# Editing a nanobody against a COQ10 START domain protein

The target is the coenzyme Q-binding protein COQ10 START domain-containing protein from Nitrosopumilales.

Target sequence, possibly a single domain: MPKFSLERIIDAKRESVYNIFSDFENFPKLFPQHFPSIRVRSVRNNISVVEEYLRLGDKEFLIMAKHVSNSPTSHDVFVIGGDAKGSIFKEKFLELEKGTKVMVEVDFKIKGKLKISSLFGKNTYEQDYGKILDDFVKNAEN

Starting nanobody, numbered sequentially rather than by an antibody scheme: EVQLVESGGGLVQAGGSLRLSCVASGIIDSFDNMAWYRQPPGNERDWVATIFGDEIQYADSVKGRFTVSRDNAKNTLYLQMNSLEPEDTATYYCWDWDDGIWGQGTLVTVSS

Predicted starting complex, target first:
Amino acid sequence: MPKFSLERIIDAKRESVYNIFSDFENFPKLFPQHFPSIRVRSVRNNISVVEEYLRLGDKEFLIMAKHVSNSPTSHDVFVIGGDAKGSIFKEKFLELEKGTKVMVEVDFKIKGKLKISSLFGKNTYEQDYGKILDDFVKNAEN
Amino acid sequence: EVQLVESGGGLVQAGGSLRLSCVASGIIDSFDNMAWYRQPPGNERDWVATIFGDEIQYADSVKGRFTVSRDNAKNTLYLQMNSLEPEDTATYYCWDWDDGIWGQGTLVTVSS
């Protein structure tokens, strides 16, 4: 079960960074290589239930995810169905004197053939997620 | 080990109808959280419909023509497809949101 944390410092204001990281409906347009498809199923207050594809390296995950958005400080994702059900992705956004620190905590619940691959080889999930995060940073500093 | 098996696919003329079935083999708790997806020849998988909780949602391209239903006593999910168009030609898959498993697929070919 991969658990990892990632951090990035982004040369942009926290509200702008938060908007890029939390605008998941726009991800297929901006990052189609990572999020080929996203469909919002329901919205209630700051909670959205979303059907989404996630690509991590050469692996694809079809998930039903609950997004909890507390702008501009946190965006938490709970996988409630599909591949990797039970996974949690927590994003926190700290305002710095110059720029924004994004901290991401991932508790990834992998099953079946994907779990077997992780046991026999290098755990590449942190590296693959880091590539996604780097693309978001690049976009947020645009 | 739960397996999902689709059936009811085949060749049909444009304007025709088909009913697809998805049956679980093995032990499954419920058919409460399911979806239909389709893969047109040479293309990526497209969403068709999802039932999750008490809500059923359809892709805009199939609204009014396709209807999802289920019979939990028989562990069967149905897709009623009416007014079929050549663009509906695809392999149709059922998907179980609770267990994260795909069915094997059933081919639907709609001729003009």
């Amino acid at each position: 079960m991969p658990k990892f944390s990632l951090e990035r410092i982004i040369d942009a204001k926290r509200e702008s960074v938060y908007n890029i990281f939390s605008d998941f409906e726009n991800f297929p347009k901006l990052f189609p290589q990572h999020f080929p498809s996203i469909r919002v199923r329901s919205v209630r207050n700051n909670i959205s239930v979303v059907e989404e594809y996630l690509r991590l390296g050469d692996k694809e995950f079809l998930i039903m995810a609950k997004h909890v958005s507390n702008s501009p400080t946190s965006h938490d994702v709970f996988v409630i169905g599909g591949d990797a059900k039970g996974s949690i992705f927590k994003e926190k956004f700290l305002e710095l004197e110059k720029g924004t620190k994004v901290m991401v905590e991932v508790d990834f619940k992998i099953k079946g053939k994907l779990k077997i691959s992780s046991l026999f080889g290098k755990n590449t999930y942190e590296q693959d997620y880091g590539k996604i995060l780097d693309d978001f940073v690049k976009n947020a500093e645009n | 080990e739960v397996q999902l098996v689709e059936s009811g696919g085949g060749l049909v003329q444009a304007g025709g109808s088909l009913r697809l079935s998805c049956v679980a083999s093995g032990i499954i708790d419920s058919f409460d959280n399911m979806a239909w997806y389709r893969q047109p020849p040479g293309n990526e998988r497209d969403w068709v419909a999802t039932i999750f909780g008490d809500e059923i949602q359809y892709a805009d391209s199939v609204k009014g023509r396709f209807t999802v239903s289920r019979d939990n006593a028989k562990n069967t999910l149905y897709l009623q497809m009416n007014s079929l168009e050549p663009e509906d030609t695809a392999t149709y898959y059922c998907w179980d949101w609770d267990d994260g498993i795909w069915g094997q697929g059933t081919l639907v070919t709609v001729s003009s």

All structures and outcomes described here are computed predictions, not experimental measurements.

## Trp97Asn/Gly100Asn

The first template is the starting nanobody. Its CDR3 residue Trp97 packs against the target's Glu51, Leu62, Ile63, Met64 and Gly82, sharing a main-chain hydrogen bond with Gly82, while Gly100 grazes Gly82 and Asp83. Relative to the template, Trp97Asn/Gly100Asn sharply lowers predicted affinity. No reliable binding geometry emerges, plausibly because asparagine cannot cover the largely nonpolar patch beneath the indole.

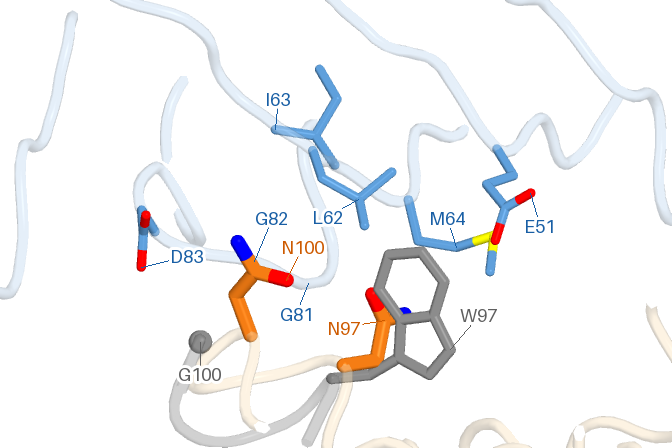
Trp97Asn/Gly100Asn near target Leu62, Met64 and Gly82, with old side chains gray, new ones orange and target residues blue. Only one of the repeated predictions is pictured each time, with dashes for its possible hydrogen bonds; some don't hold up in repeat predictions, and the text doesn't count them.

## Phe52Leu/Glu55Tyr

In CDR2, Phe52 rests on the target's Arg41, Met64 and Ile80, and both it and Glu55 form backbone hydrogen bonds to Arg41. The predicted verdict on Phe52Leu/Glu55Tyr is a severely impaired binder. Its position on the target is uncertain. Lost aromatic packing and added bulk beside Arg41 are both possible causes.

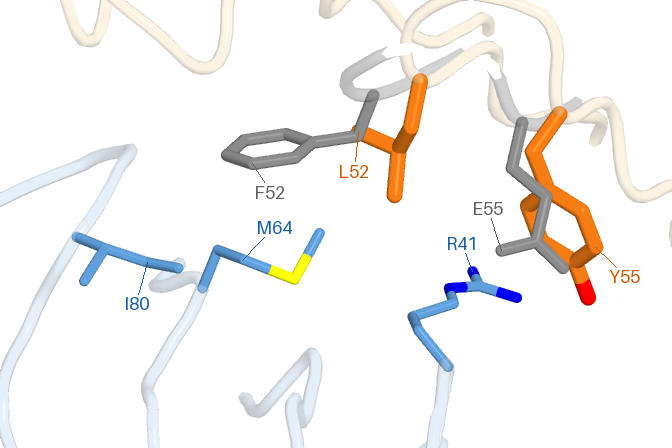
Phe52Leu/Glu55Tyr beside target Arg41, Met64 and Ile80.

## Thr50Val/Phe52Tyr

Binder Thr50, in CDR2, packs against and hydrogen-bonds to target Glu51, while Phe52 covers Arg41, Met64 and Ile80. The Thr50Val/Phe52Tyr candidate is expected to bind far less strongly than the template.

Val50 now touches Arg41 instead of Glu51. Tyr52 retains Met64 and Ile80 and hydrogen-bonds to the Ile80 backbone, but leaves Arg41, as does binder Glu55. The framework gains contacts, including a hydrogen bond from Tyr37 to target Glu51 and a salt bridge from Asp46 to target Arg39. These apparently cannot offset the loosened hold of CDR2 on Arg41.

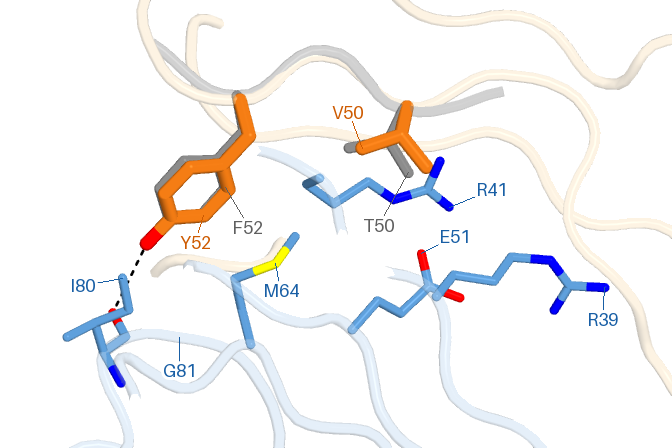
Thr50Val/Phe52Tyr among target Arg41, Glu51, Met64 and Ile80.

## Thr50His/Gln57Tyr

Binder Thr50 engages target Glu51, and Gln57, also in CDR2, hydrogen-bonds to the target's Arg39 and Arg41 backbone while packing on Arg41. According to the model, Thr50His/Gln57Tyr greatly decreases binding. The candidate cannot be placed with confidence; two rings may be too bulky for this polar region.

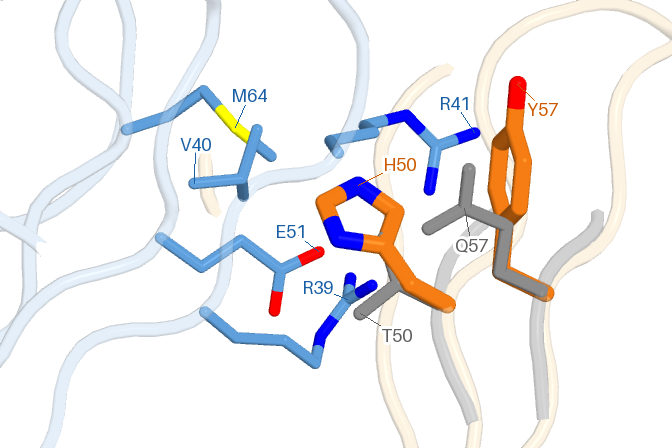
Thr50His/Gln57Tyr, superposed on the template's pose, near target Arg39, Arg41 and Glu51.

## Phe52Glu/Gln57Asp

Binder Phe52 and Gln57 both lie against target Arg41, with Gln57 also reaching Arg39. Against the template baseline, Phe52Glu/Gln57Asp lowers computed affinity steeply, leaving no trustworthy complex. Acids might seem natural partners for arginines, but position 52 also faces the target's Met64 and Ile80, where a charge is probably costly.

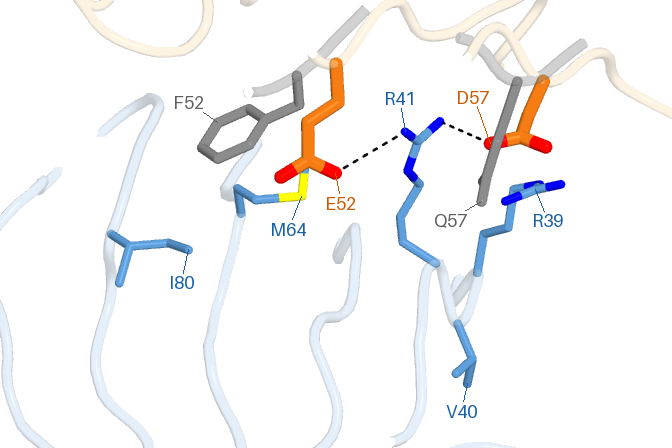
Phe52Glu/Gln57Asp near target Arg39, Arg41, Met64 and Ile80.

## Phe52Arg/Trp95Tyr

Binder Trp95, in CDR3, packs on target Leu62 and Gly82, and Phe52 lies against Arg41 and its nonpolar neighbours. For Phe52Arg/Trp95Tyr, the prediction is a badly impaired binder. Its orientation is unresolved. Arg52 could repel target Arg41, and the smaller Tyr95 may cover Leu62 less well.

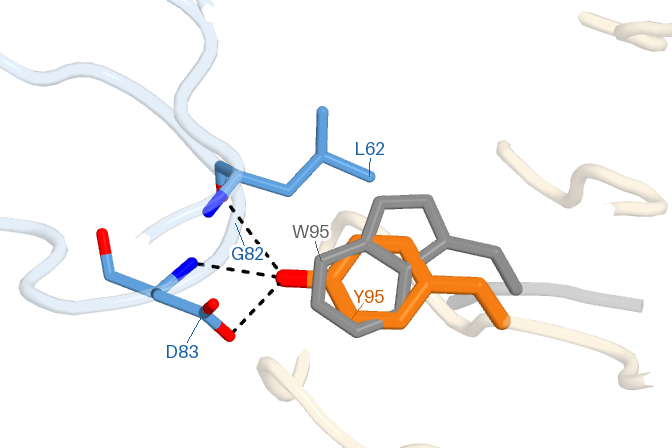
Trp95Tyr beside target Leu62, Gly82 and Asp83.

## Gln57Asn/Asp98Gln

Binder Gln57 spans the target's Arg39 and Arg41, and Asp98 in CDR3 forms a salt bridge with target Lys85. The Gln57Asn/Asp98Gln candidate is modelled as binding much less strongly than the template.

The shorter Asn57 only brushes Arg41, and Gln98 replaces the salt bridge with a backbone hydrogen bond to Lys85. The nanobody shifts: Phe52 loses Met64 and its hydrogen bond to Arg41, and framework Glu44 approaches the like-charged target Glu60. Reach at 57 and charge at 98 may both help hold it in register.

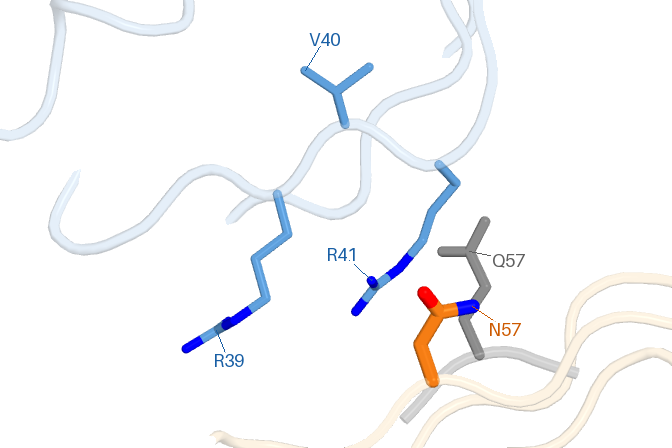
Gln57Asn beside target Arg39, Val40 and Arg41.

## Phe52Leu/Gln57Asp

Both binder Phe52 and Gln57 pack on and hydrogen-bond to target Arg41. In the structural model, Phe52Leu/Gln57Asp decreases binding.

Leu52 keeps its packing on Arg41 and Met64 but loses Ile80 and the hydrogen bond. Asp57 gives up Arg39 and forms a salt bridge with Arg41, as does binder Glu55, seemingly without repaying these losses. The decline is milder than for Phe52Glu/Gln57Asp, which differs only at 52, suggesting that this position prefers a nonpolar side chain to an acid.

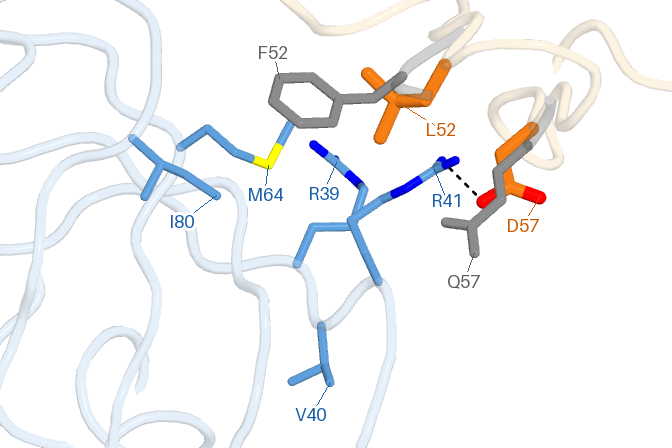
Phe52Leu/Gln57Asp near target Arg39, Arg41, Met64 and Ile80.

## Phe52Asn/Asp99Pro

Binder Asp99, in CDR3, makes only glancing contact with target Lys111, whereas Phe52 sits on Arg41, Met64 and Ile80. Compared with the template, Phe52Asn/Asp99Pro drastically lowers predicted affinity. No dependable pose results. Asparagine offers little nonpolar surface, and proline may distort CDR3.

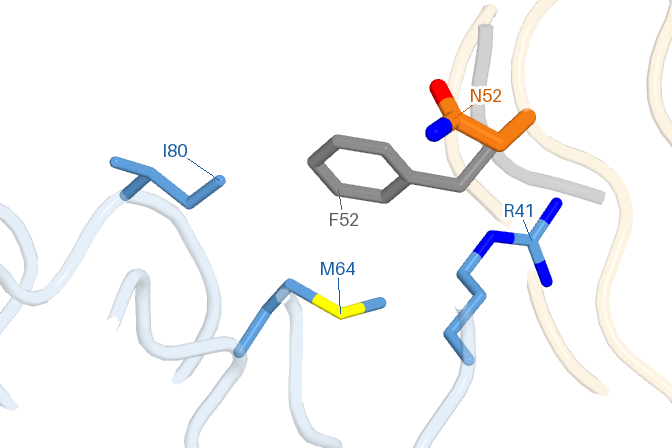
Phe52Asn, superposed on the template's pose, beside target Arg41, Met64 and Ile80.

## Phe52Lys/Trp97Phe

Binder Phe52 and Trp97 share target Met64, and Trp97 extends across Leu62 and Gly82. The computed verdict on Phe52Lys/Trp97Phe is a greatly impaired binder. The model settles on no clear arrangement. Lysine beside target Arg41 could account for this, so the tolerance for phenylalanine at 97 remains unknown.

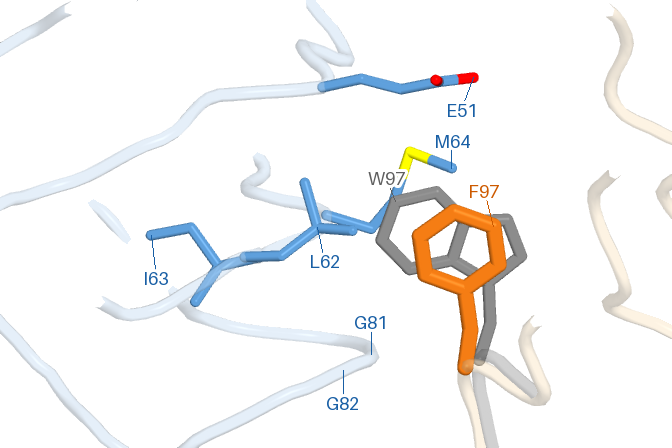
Trp97Phe, superposed on the template's pose, over target Leu62, Met64 and Gly82.

## Glu55Asp/Gly100Ser

Binder Glu55 meets target Arg41 only through a backbone hydrogen bond, and Gly100 scarcely reaches Gly82 and Asp83. The Glu55Asp/Gly100Ser candidate is predicted to bind more strongly than the template, and replaces it.

Asp55 keeps the hydrogen bond and adds packing and a salt bridge with Arg41. Ser100 hydrogen-bonds to the backbone of target Gly82 and Asp83. Binder Thr50 gains contact with Arg41, although Phe52 loses its hydrogen bond there. Both short polar side chains appear to add contacts without crowding, and either could supply the gain.

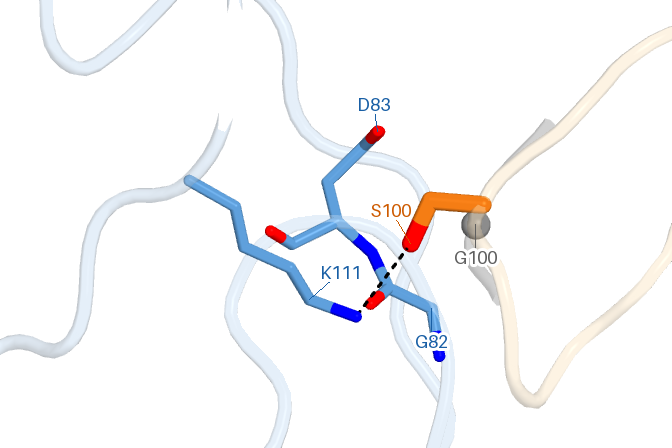
Gly100Ser beside target Gly82 and Asp83.

## Phe52Leu/Trp97Arg

In the new template, Phe52 packs on target Met64 and Ile80, and Trp97 still covers the patch around Leu62 and Gly82. According to the model, Phe52Leu/Trp97Arg sharply decreases binding. The interface is no longer well defined. Since an earlier Leu52 candidate retains a pose, the charge placed over nonpolar surface at 97 is a likely contributor.

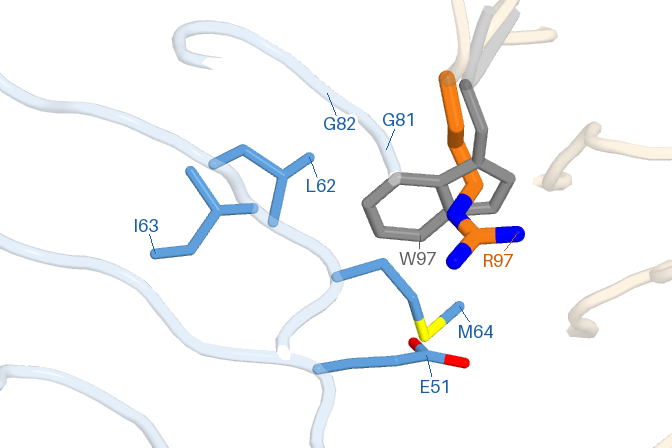
Trp97Arg, superposed on the template's pose, over target Leu62, Met64 and Gly82.

## Thr50Asp/Asp55Ser

Binder Thr50 touches the target's Arg41 and Glu51, hydrogen-bonding to the latter, while Asp55 pairs with Arg41. With the template as baseline, Thr50Asp/Asp55Ser raises predicted affinity, and both edits are carried forward.

Asp50 forms salt bridges with both Arg39 and Arg41. Ser55 loses the ion pair but hydrogen-bonds to Arg41 through its side chain as well as keeping the backbone bond. Binder Phe52 recovers its packing and hydrogen bond on Arg41, and Tyr37 takes over the bond to target Glu51. The negative charge is probably better placed at 50, where it serves both arginines, though neither edit is tested alone.

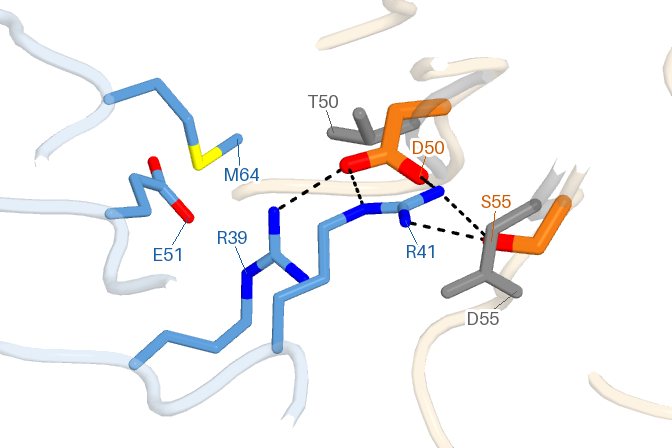
Thr50Asp/Asp55Ser near target Arg39, Arg41 and Glu51.

## Asp50Glu/Ser100Gly

Binder Asp50 bridges the target's Arg39 and Arg41, while Ser100 packs on Gly82 and hydrogen-bonds to Asp83. The predicted verdict on Asp50Glu/Ser100Gly is a heavily impaired binder.

Glu50 keeps the salt bridges but comes close to the like-charged target Glu51. Gly100 barely meets the target loop, and binder Phe52 loses its hydrogen bond to Arg41. Repulsion from the longer acid and removal of the serine hydroxyl may both contribute.

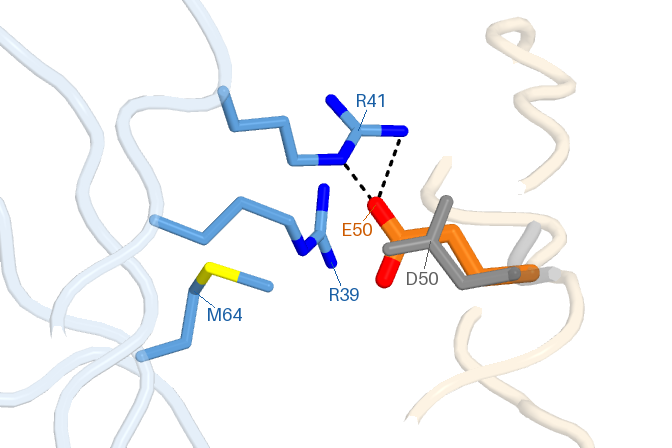
Asp50Glu beside target Arg39, Arg41 and Met64.

## Asp50Glu/Ser100Phe

The template again has Asp50 paired with the target's arginines and Ser100 against Gly82 and Asp83. The Asp50Glu/Ser100Phe candidate is expected to bind far less strongly than the template. It lacks a credible pose, whereas Glu50 with Gly100 retains one, suggesting that a ring at 100 crowds the target loop.

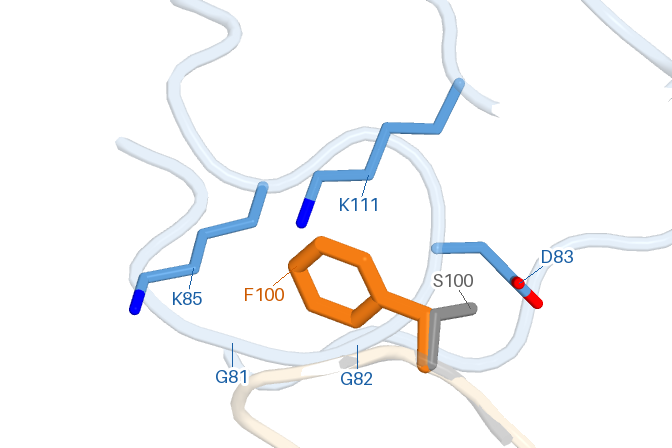
Ser100Phe, superposed on the template's pose, near target Gly82, Asp83 and Lys85.

## The resulting design

The best design overall is the starting nanobody with Thr50Asp/Glu55Ser/Gly100Ser. Its interface is modelled with confidence, and its predicted binding is far stronger than that of the starting design.

Final sequence: EVQLVESGGGLVQAGGSLRLSCVASGIIDSFDNMAWYRQPPGNERDWVADIFGDSIQYADSVKGRFTVSRDNAKNTLYLQMNSLEPEDTATYYCWDWDDSIWGQGTLVTVSS

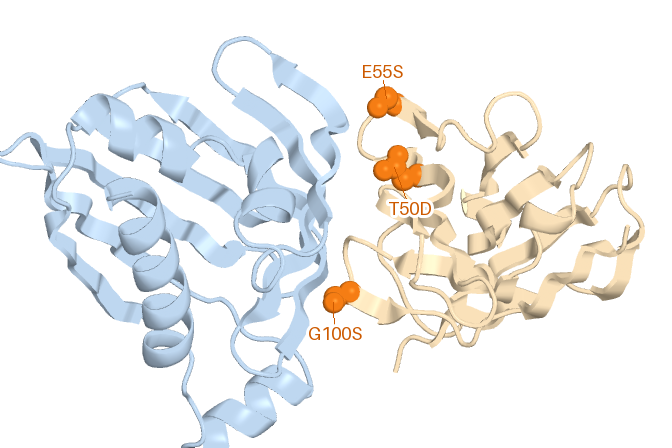
The final complex, with the target pale blue, the binder pale orange and side chains that differ from the start as orange spheres.

## What the target asks of a binder

The predictions favor large aromatic side chains on the target's nonpolar surface: Phe52 over Arg41, Met64 and Ile80, and Trp97 across Leu62, Met64 and Gly82. Binder Tyr37, Trp95 and Trp102 also pack on Leu62. Every candidate that alters Phe52, Trp95 or Trp97 is predicted to bind worse, although each carries two edits.

Around the target's Arg39 and Arg41, the predictions favor a short acid at binder position 50, a small polar residue at 55 and the reach of glutamine at 57, with Trp47 packing on Arg39. Along the target loop, they favor Ser100 against Gly82 and Asp83, and Asp98 opposite Lys85.

They argue against charged or small polar residues at 52 and 97, new rings at 50, 55, 57 or 100, a shorter side chain at 57, and an acid at 50 long enough to approach target Glu51. New salt bridges appear to help only when the surrounding packing and hydrogen bonds largely survive.